# Substitutions in a minibinder against an archaeal DUF3194 protein

The binder covers both edges of a β-sheet in an archaeal DUF3194 domain-containing protein, along with the neighbouring helices. This surface is rich in acidic side chains, with hydrophobic patches between them.

Target sequence: MEPTDEEVVRTAAEAAEGFVFSRYRRSEVDDLDVTVHFEDGLLEVDVYLNVEDGAADDVAEDAVLAAESAVDELFAEREE

Starting binder, 66 residues: GPARARLRRPLPSSSGLKETEFIHYNLINGVPYYTVFFVEAETKAEAERELARLKAEFEAEARRAQ

Backbone model:
Amino acid sequence: MEPTDEEVVRTAAEAAEGFVFSRYRRSEVDDLDVTVHFEDGLLEVDVYLNVEDGAADDVAEDAVLAAESAVDELFAEREE
Amino acid sequence: GPARARLRRPLPSSSGLKETEFIHYNLINGVPYYTVFFVEAETKAEAERELARLKAEFEAEARRAQ
């Protein structure tokens, strides 16, 4: 049974958010927007992160990769 | 400063509906706000406009409550 589109979107969004807050305390983050769009078999994950840290670009990039990994895991768990 | 990243990945789709989820976290006068919006729309552009509108309305409401 394949994951639903809603499960895919939620999984991606929660993983990206979770990664950001694994690197920063909530008080350190000025703004975080995670947008996940899933249409016609194409998943798009967009992370905007505003934090006073020189490594923020790397963290945003890693957050989208965390979302991808979580979605891969979701599909693997639903293998039948 | 601001940072952005985007990933695009093909995956099997079960419904074909256009779905968008938006997670917003913001500090307003030192108070954290955490909001999730779900939008269904015919196009990505429509979904993004609706999300921007919802975000602006939420931020305005939060500032008035302070």

The binder's first strand pairs with target residues 43–51, and its second with the edge around 32–38. All structures and outcomes here are computed predictions, not laboratory measurements. Each step makes substitutions in the best binder so far, called the parent.

## Step 1: N26F+K44H

Binder N26, in the second strand, grazes target D30, while K44, in the helix, rests on target H37 and salt-bridges E44. Is N26F+K44H an improvement or a regression?

Prediction: A large improvement, and this variant becomes the parent. F26 only brushes target D30 and D31, and H44 keeps just the H37 contact. Binder L27 now meets target V29 and D30, so the strand's end may sit better, but neither substitution can be credited alone.

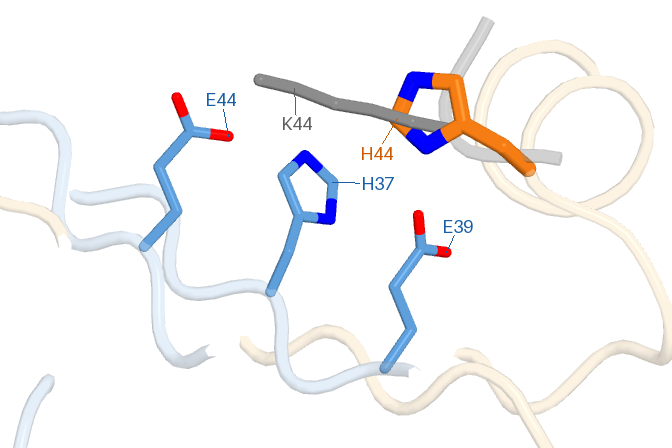
K44H near target H37, E39 and E44, with the old side chain gray, the new one orange and target residues blue. Here and below, any dashes link polar atoms that lie close in one sampled model; some don't hold up in repeat predictions, and the text doesn't count them.

## Step 2: I23A

In the second strand, binder I23 lies against A13 and E17 of a target helix. Is I23A favourable for binding?

Prediction: No, strongly unfavourable. Alanine keeps the backbone pairing with target V34 but loses both helix contacts, probably because a methyl group cannot fill the space.

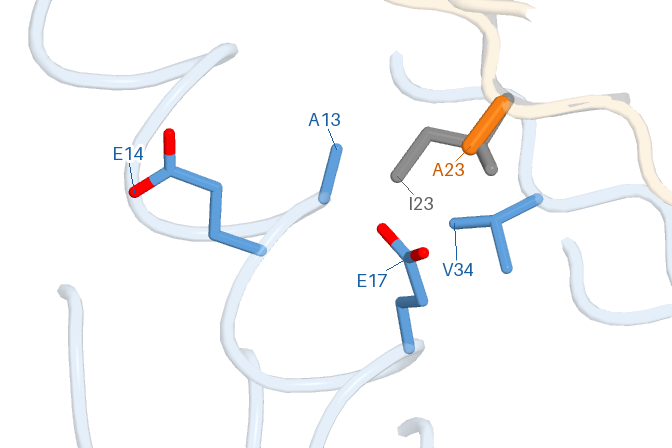
I23A beside target A13, E17 and V34.

## Step 3: F22S

Binder F22 lies across D33 and T35 on the target sheet. How does F22S look for binding?

Prediction: Promising; modelled binding improves, and F22S is carried forward. Serine hydrogen-bonds to both target residues, suggesting that a small hydroxyl suits this polar patch better than an aromatic ring.

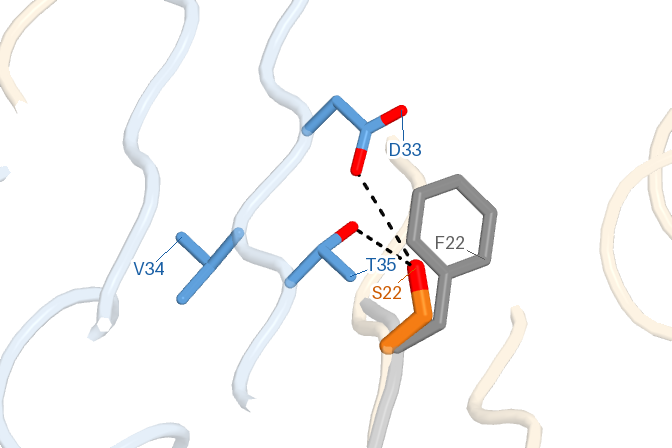
F22S beside target D33, V34 and T35.

## Step 4: K18H+K55H

Binder K18, in the second strand, salt-bridges target E39. Binder K55 reaches from the helix to bond with target D33 and T35. Is K18H+K55H expected to enhance or reduce affinity?

Prediction: Neither, so the parent stays. H18 hydrogen-bonds to target H37 and E39, while H55 scarcely reaches D33. The new bonds may offset the lost salt bridges.

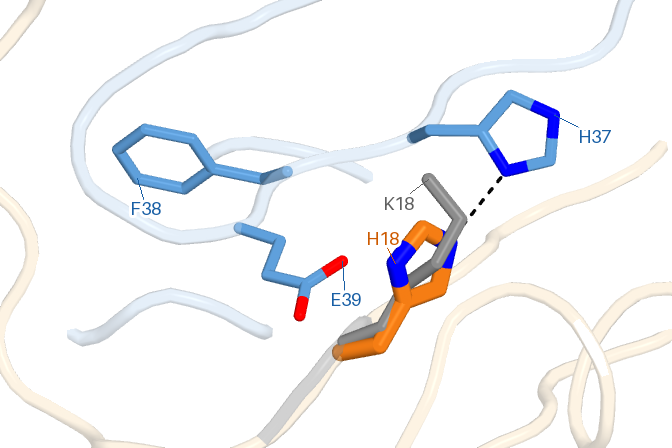
K18H beside target H37, F38 and E39.

## Step 5: L7K+R9H

In the first strand, binder L7 contacts target V64 and E68, and R9 salt-bridges target E68 and D72. Should we worry about L7K+R9H?

Prediction: No, it seems to leave binding alone, and the parent stays. K7 keeps leucine's contacts, and H9 hydrogen-bonds to target D72. Both retain their backbone pairing, which may explain the tolerance.

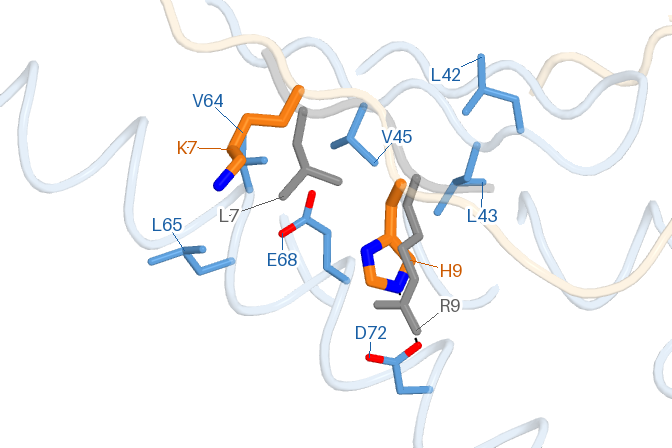
L7K+R9H near target V64, E68 and D72.

## Step 6: S14A+K55S

Binder loop residue S14 holds target D5 through side chain and backbone, while K55 bonds with target D33 and T35. Is S14A+K55S an improvement or a regression?

Prediction: A large regression. A14 keeps only its backbone bond, S55 makes no lasting contact, and binder S22 loses target T35. Weakening two polar sites together may be responsible, though their shares cannot be separated.

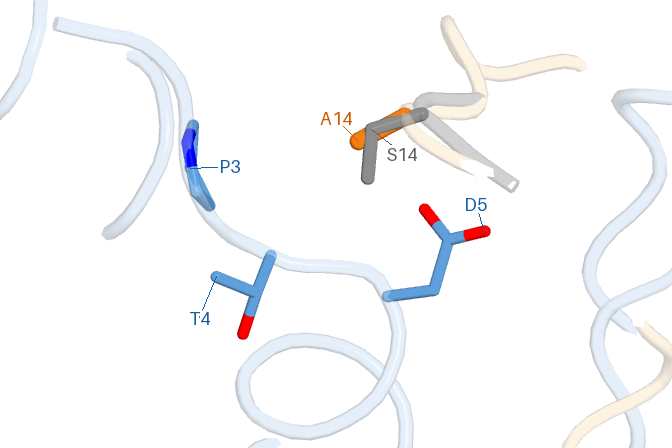
S14A beside target P3, T4 and D5.

## Step 7: H44R

Binder H44 rests against target H37. Is H44R a favourable change?

Prediction: Neutral, so histidine stays. Arginine keeps that contact and adds salt bridges to target E39 and E44. These may do little more than repay the cost of shedding water and ordering a long side chain.

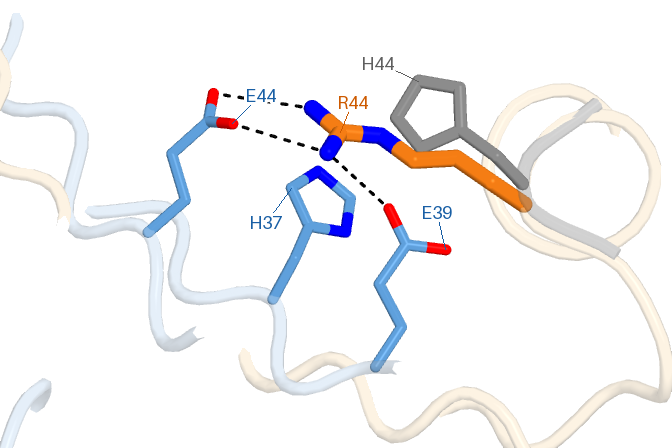
H44R near target H37, E39 and E44.

## Step 8: T20E

Binder T20, in the second strand, touches and hydrogen-bonds to target H37. How does T20E look for binding?

Prediction: Poor; modelled binding deteriorates sharply. E20 still touches target H37, but the hydrogen bonds to it from binder positions 20 and 48 disappear. Added negative charge against an acidic target is a plausible cause.

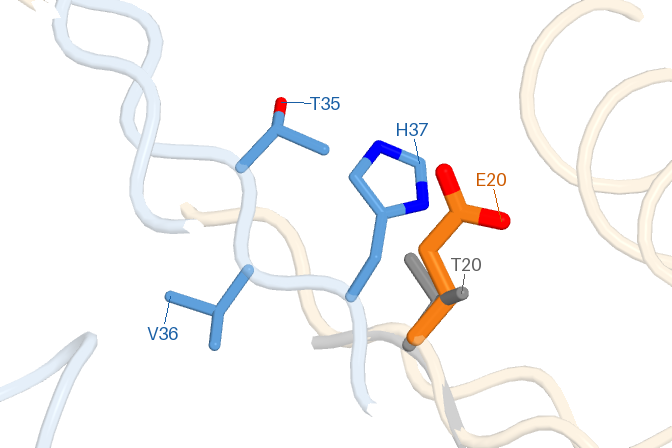
T20E beside target T35, V36 and H37.

## Step 9: Y25D

Binder Y25 nestles among target F21, R26 and V29, hydrogen-bonding to the R26 backbone. Is Y25D expected to enhance or reduce affinity?

Prediction: It is expected to reduce it. Aspartate salt-bridges target R26 but loses V29 and approaches the like-charged E17, which loses its hydrogen bond to binder Y34. Repulsion and the missing ring probably outweigh the new bridge.

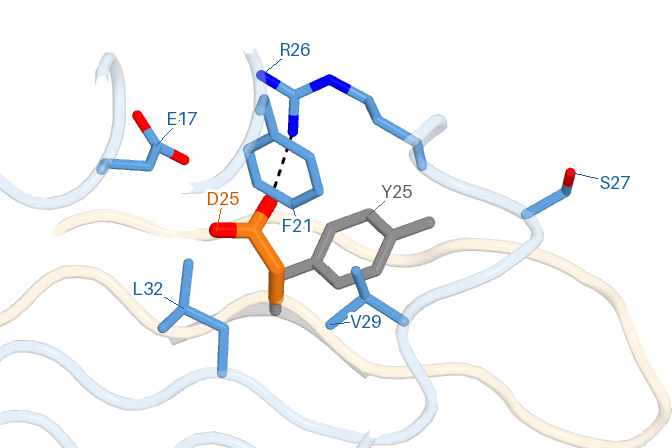
Y25D among target E17, F21, R26 and V29.

## Step 10: H24R

Binder H24 only skims the target strand at D31, L32 and D33. Is H24R cause for concern?

Prediction: No, it should enhance binding, and it joins the parent. Arginine salt-bridges target D31, hydrogen-bonds to the L32 backbone and lies along D33. Its reach and charge appear to suit this acidic stretch.

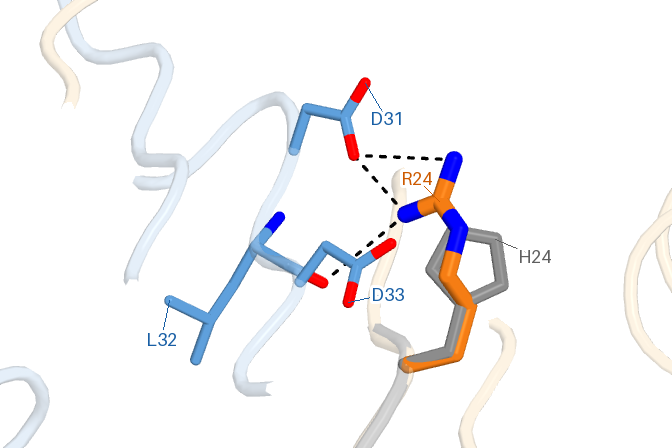
H24R beside target D31, L32 and D33.

## Step 11: K18V+L27R

Binder K18 now touches target E39 and salt-bridges D40. At the strand's other end, binder L27 contacts target S27 and V29. Is K18V+L27R an improvement or a regression?

Prediction: An improvement, and both are carried forward. V18 keeps the E39 contact but loses the bridge, while R27 adds a hydrogen bond to the target S27 backbone. That bond may help, as may valine's preference for strands.

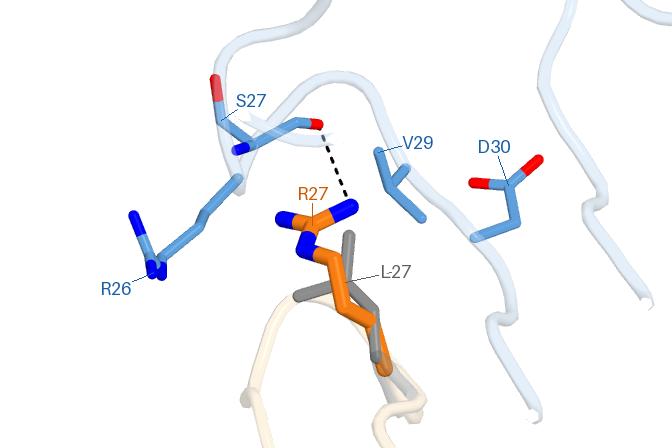
L27R near target S27, V29 and D30.

## Step 12: L11A+Y25F

Binder loop residue L11 sits among target F38, L43, V71 and F75, while the Y25 hydroxyl bonds to the target R26 backbone. Is L11A+Y25F favourable?

Prediction: Neither favourable nor harmful, so the parent stays. A11 still touches target F38 and F75. F25 loses the hydroxyl bond but keeps its ring contacts, which, alongside Y25D, suggests that the ring matters more.

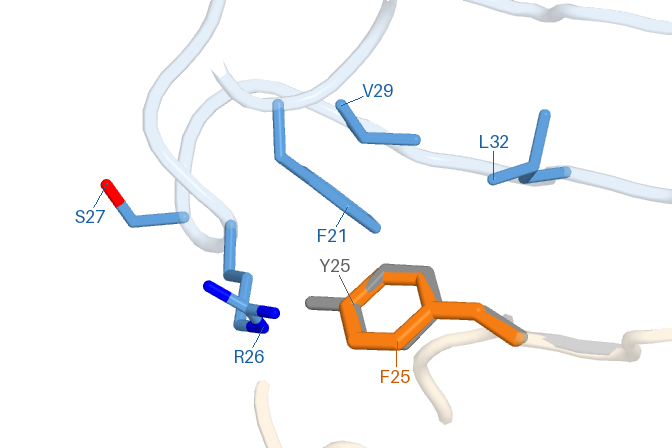
Y25F among target F21, R26 and V29.

## Step 13: A3V+Y34F

Binder A3, in the first strand, touches target A56 and D57, and Y34, in the third, hydrogen-bonds to target E17. How does A3V+Y34F look?

Prediction: Unremarkable, with modelled binding about the same and the parent retained. V3 adds contact with target L49, and F34 touches E17 without the bond. The effects may be small or may cancel.

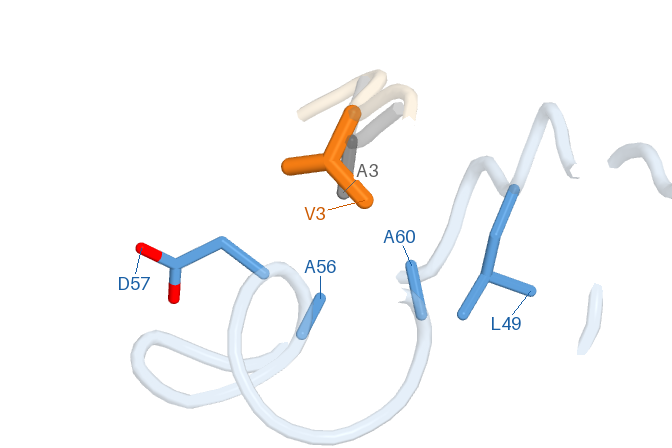
A3V near target L49, A56 and D57.

## Step 14: A3S

Besides touching target A56 and D57, binder A3 pairs with the target L49 backbone. Is A3S expected to enhance or reduce affinity?

Prediction: Neither, so alanine stays. Serine hydrogen-bonds to target D57, but binder G1 loses its pairing with target V51, perhaps an even trade.

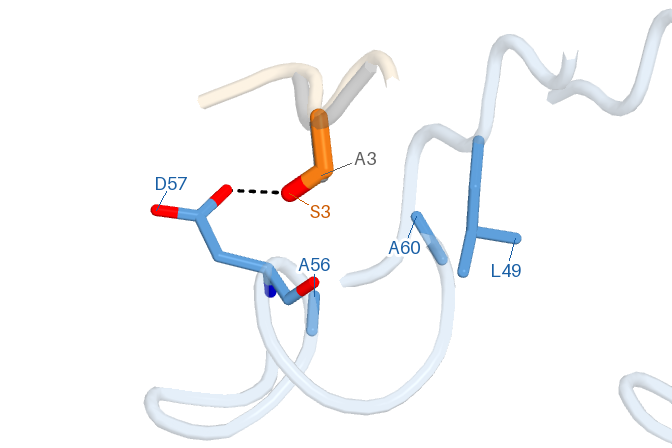
A3S near target L49, A56 and D57.

## Step 15: G1Q+S14Y

Binder G1 pairs with target V51, and S14 hydrogen-bonds to target D5. Should we worry about G1Q+S14Y?

Prediction: No, binding appears unaffected, and the parent stays. Q1 adds a backbone bond to target N50. Y14 keeps its backbone bond to D5 and meets target E2, so serine's hydroxyl appears replaceable here.

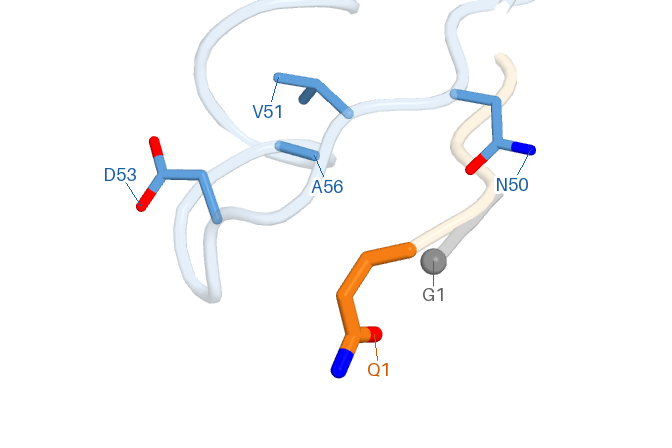
G1Q beside target N50 and V51.

## Step 16: E48T

Binder E48, in the helix, makes only glancing contact with target H37 in this parent. Is E48T an improvement or a regression?

Prediction: Neither; it performs on par and is not kept. Threonine likewise just grazes H37, so the interface probably changes little.

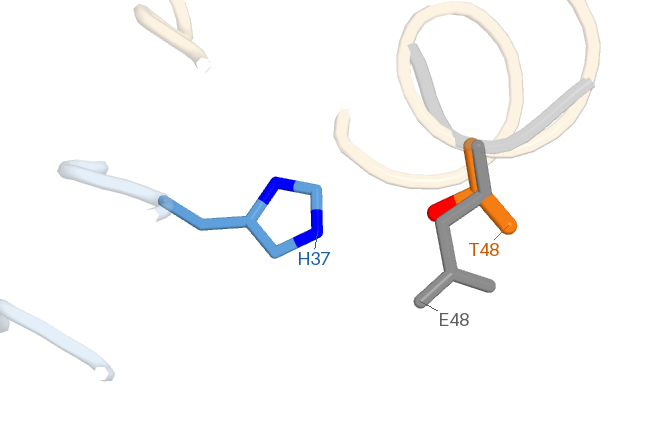
E48T near target H37.

## Step 17: R6V+T20L

Binder R6, in the first strand, salt-bridges target E44 and D46, while T20 hydrogen-bonds to target H37. Is R6V+T20L favourable?

Prediction: Neutral, so the parent stays. Both new side chains lie against the same partners without those polar bonds. This suggests that T20E suffers more from its charge than from losing threonine's hydrogen bond.

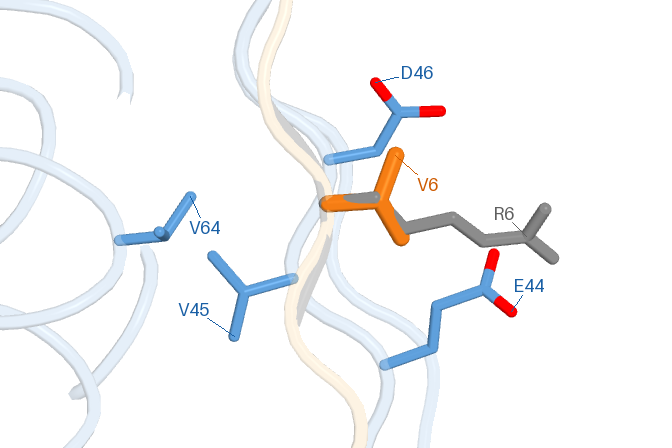
R6V beside target E44 and D46.

## What this target wants from a binder

The best design is the variant from step 11, carrying K18V+F22S+H24R+N26F+L27R+K44H. It ranks far above the start, and its interface is predicted with confidence.

Final sequence: GPARARLRRPLPSSSGLVETESIRYFRINGVPYYTVFFVEAETHAEAERELARLKAEFEAEARRAQ

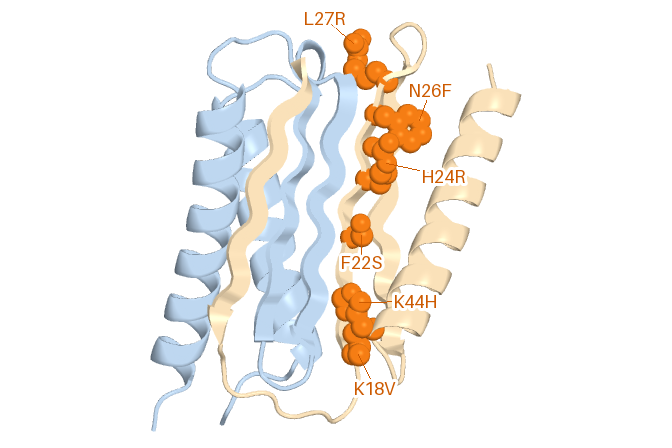
The final complex, with the target pale blue, the binder pale orange and side chains that differ from the start as orange spheres.

The predictions favour a binder strand paired along each edge of the target sheet, with the clearest side-chain preferences in the second strand. These are a bulky hydrophobic residue at 23 against target A13 and E17, and an aromatic ring at 25 among target F21, R26 and V29. On the strand's other face, they favour serine at 22 for target D33 and T35, and arginine at 24 for target D31. Binder F26 with H44, and V18 with R27, are supported only as pairs.

The predictions argue against acidic residues at binder positions 20 and 25, trimming 23 to alanine, and combining S14A with K55S. The first strand tolerates every substitution tried, and extra salt bridges or hydrogen bonds do not by themselves ensure better predicted binding.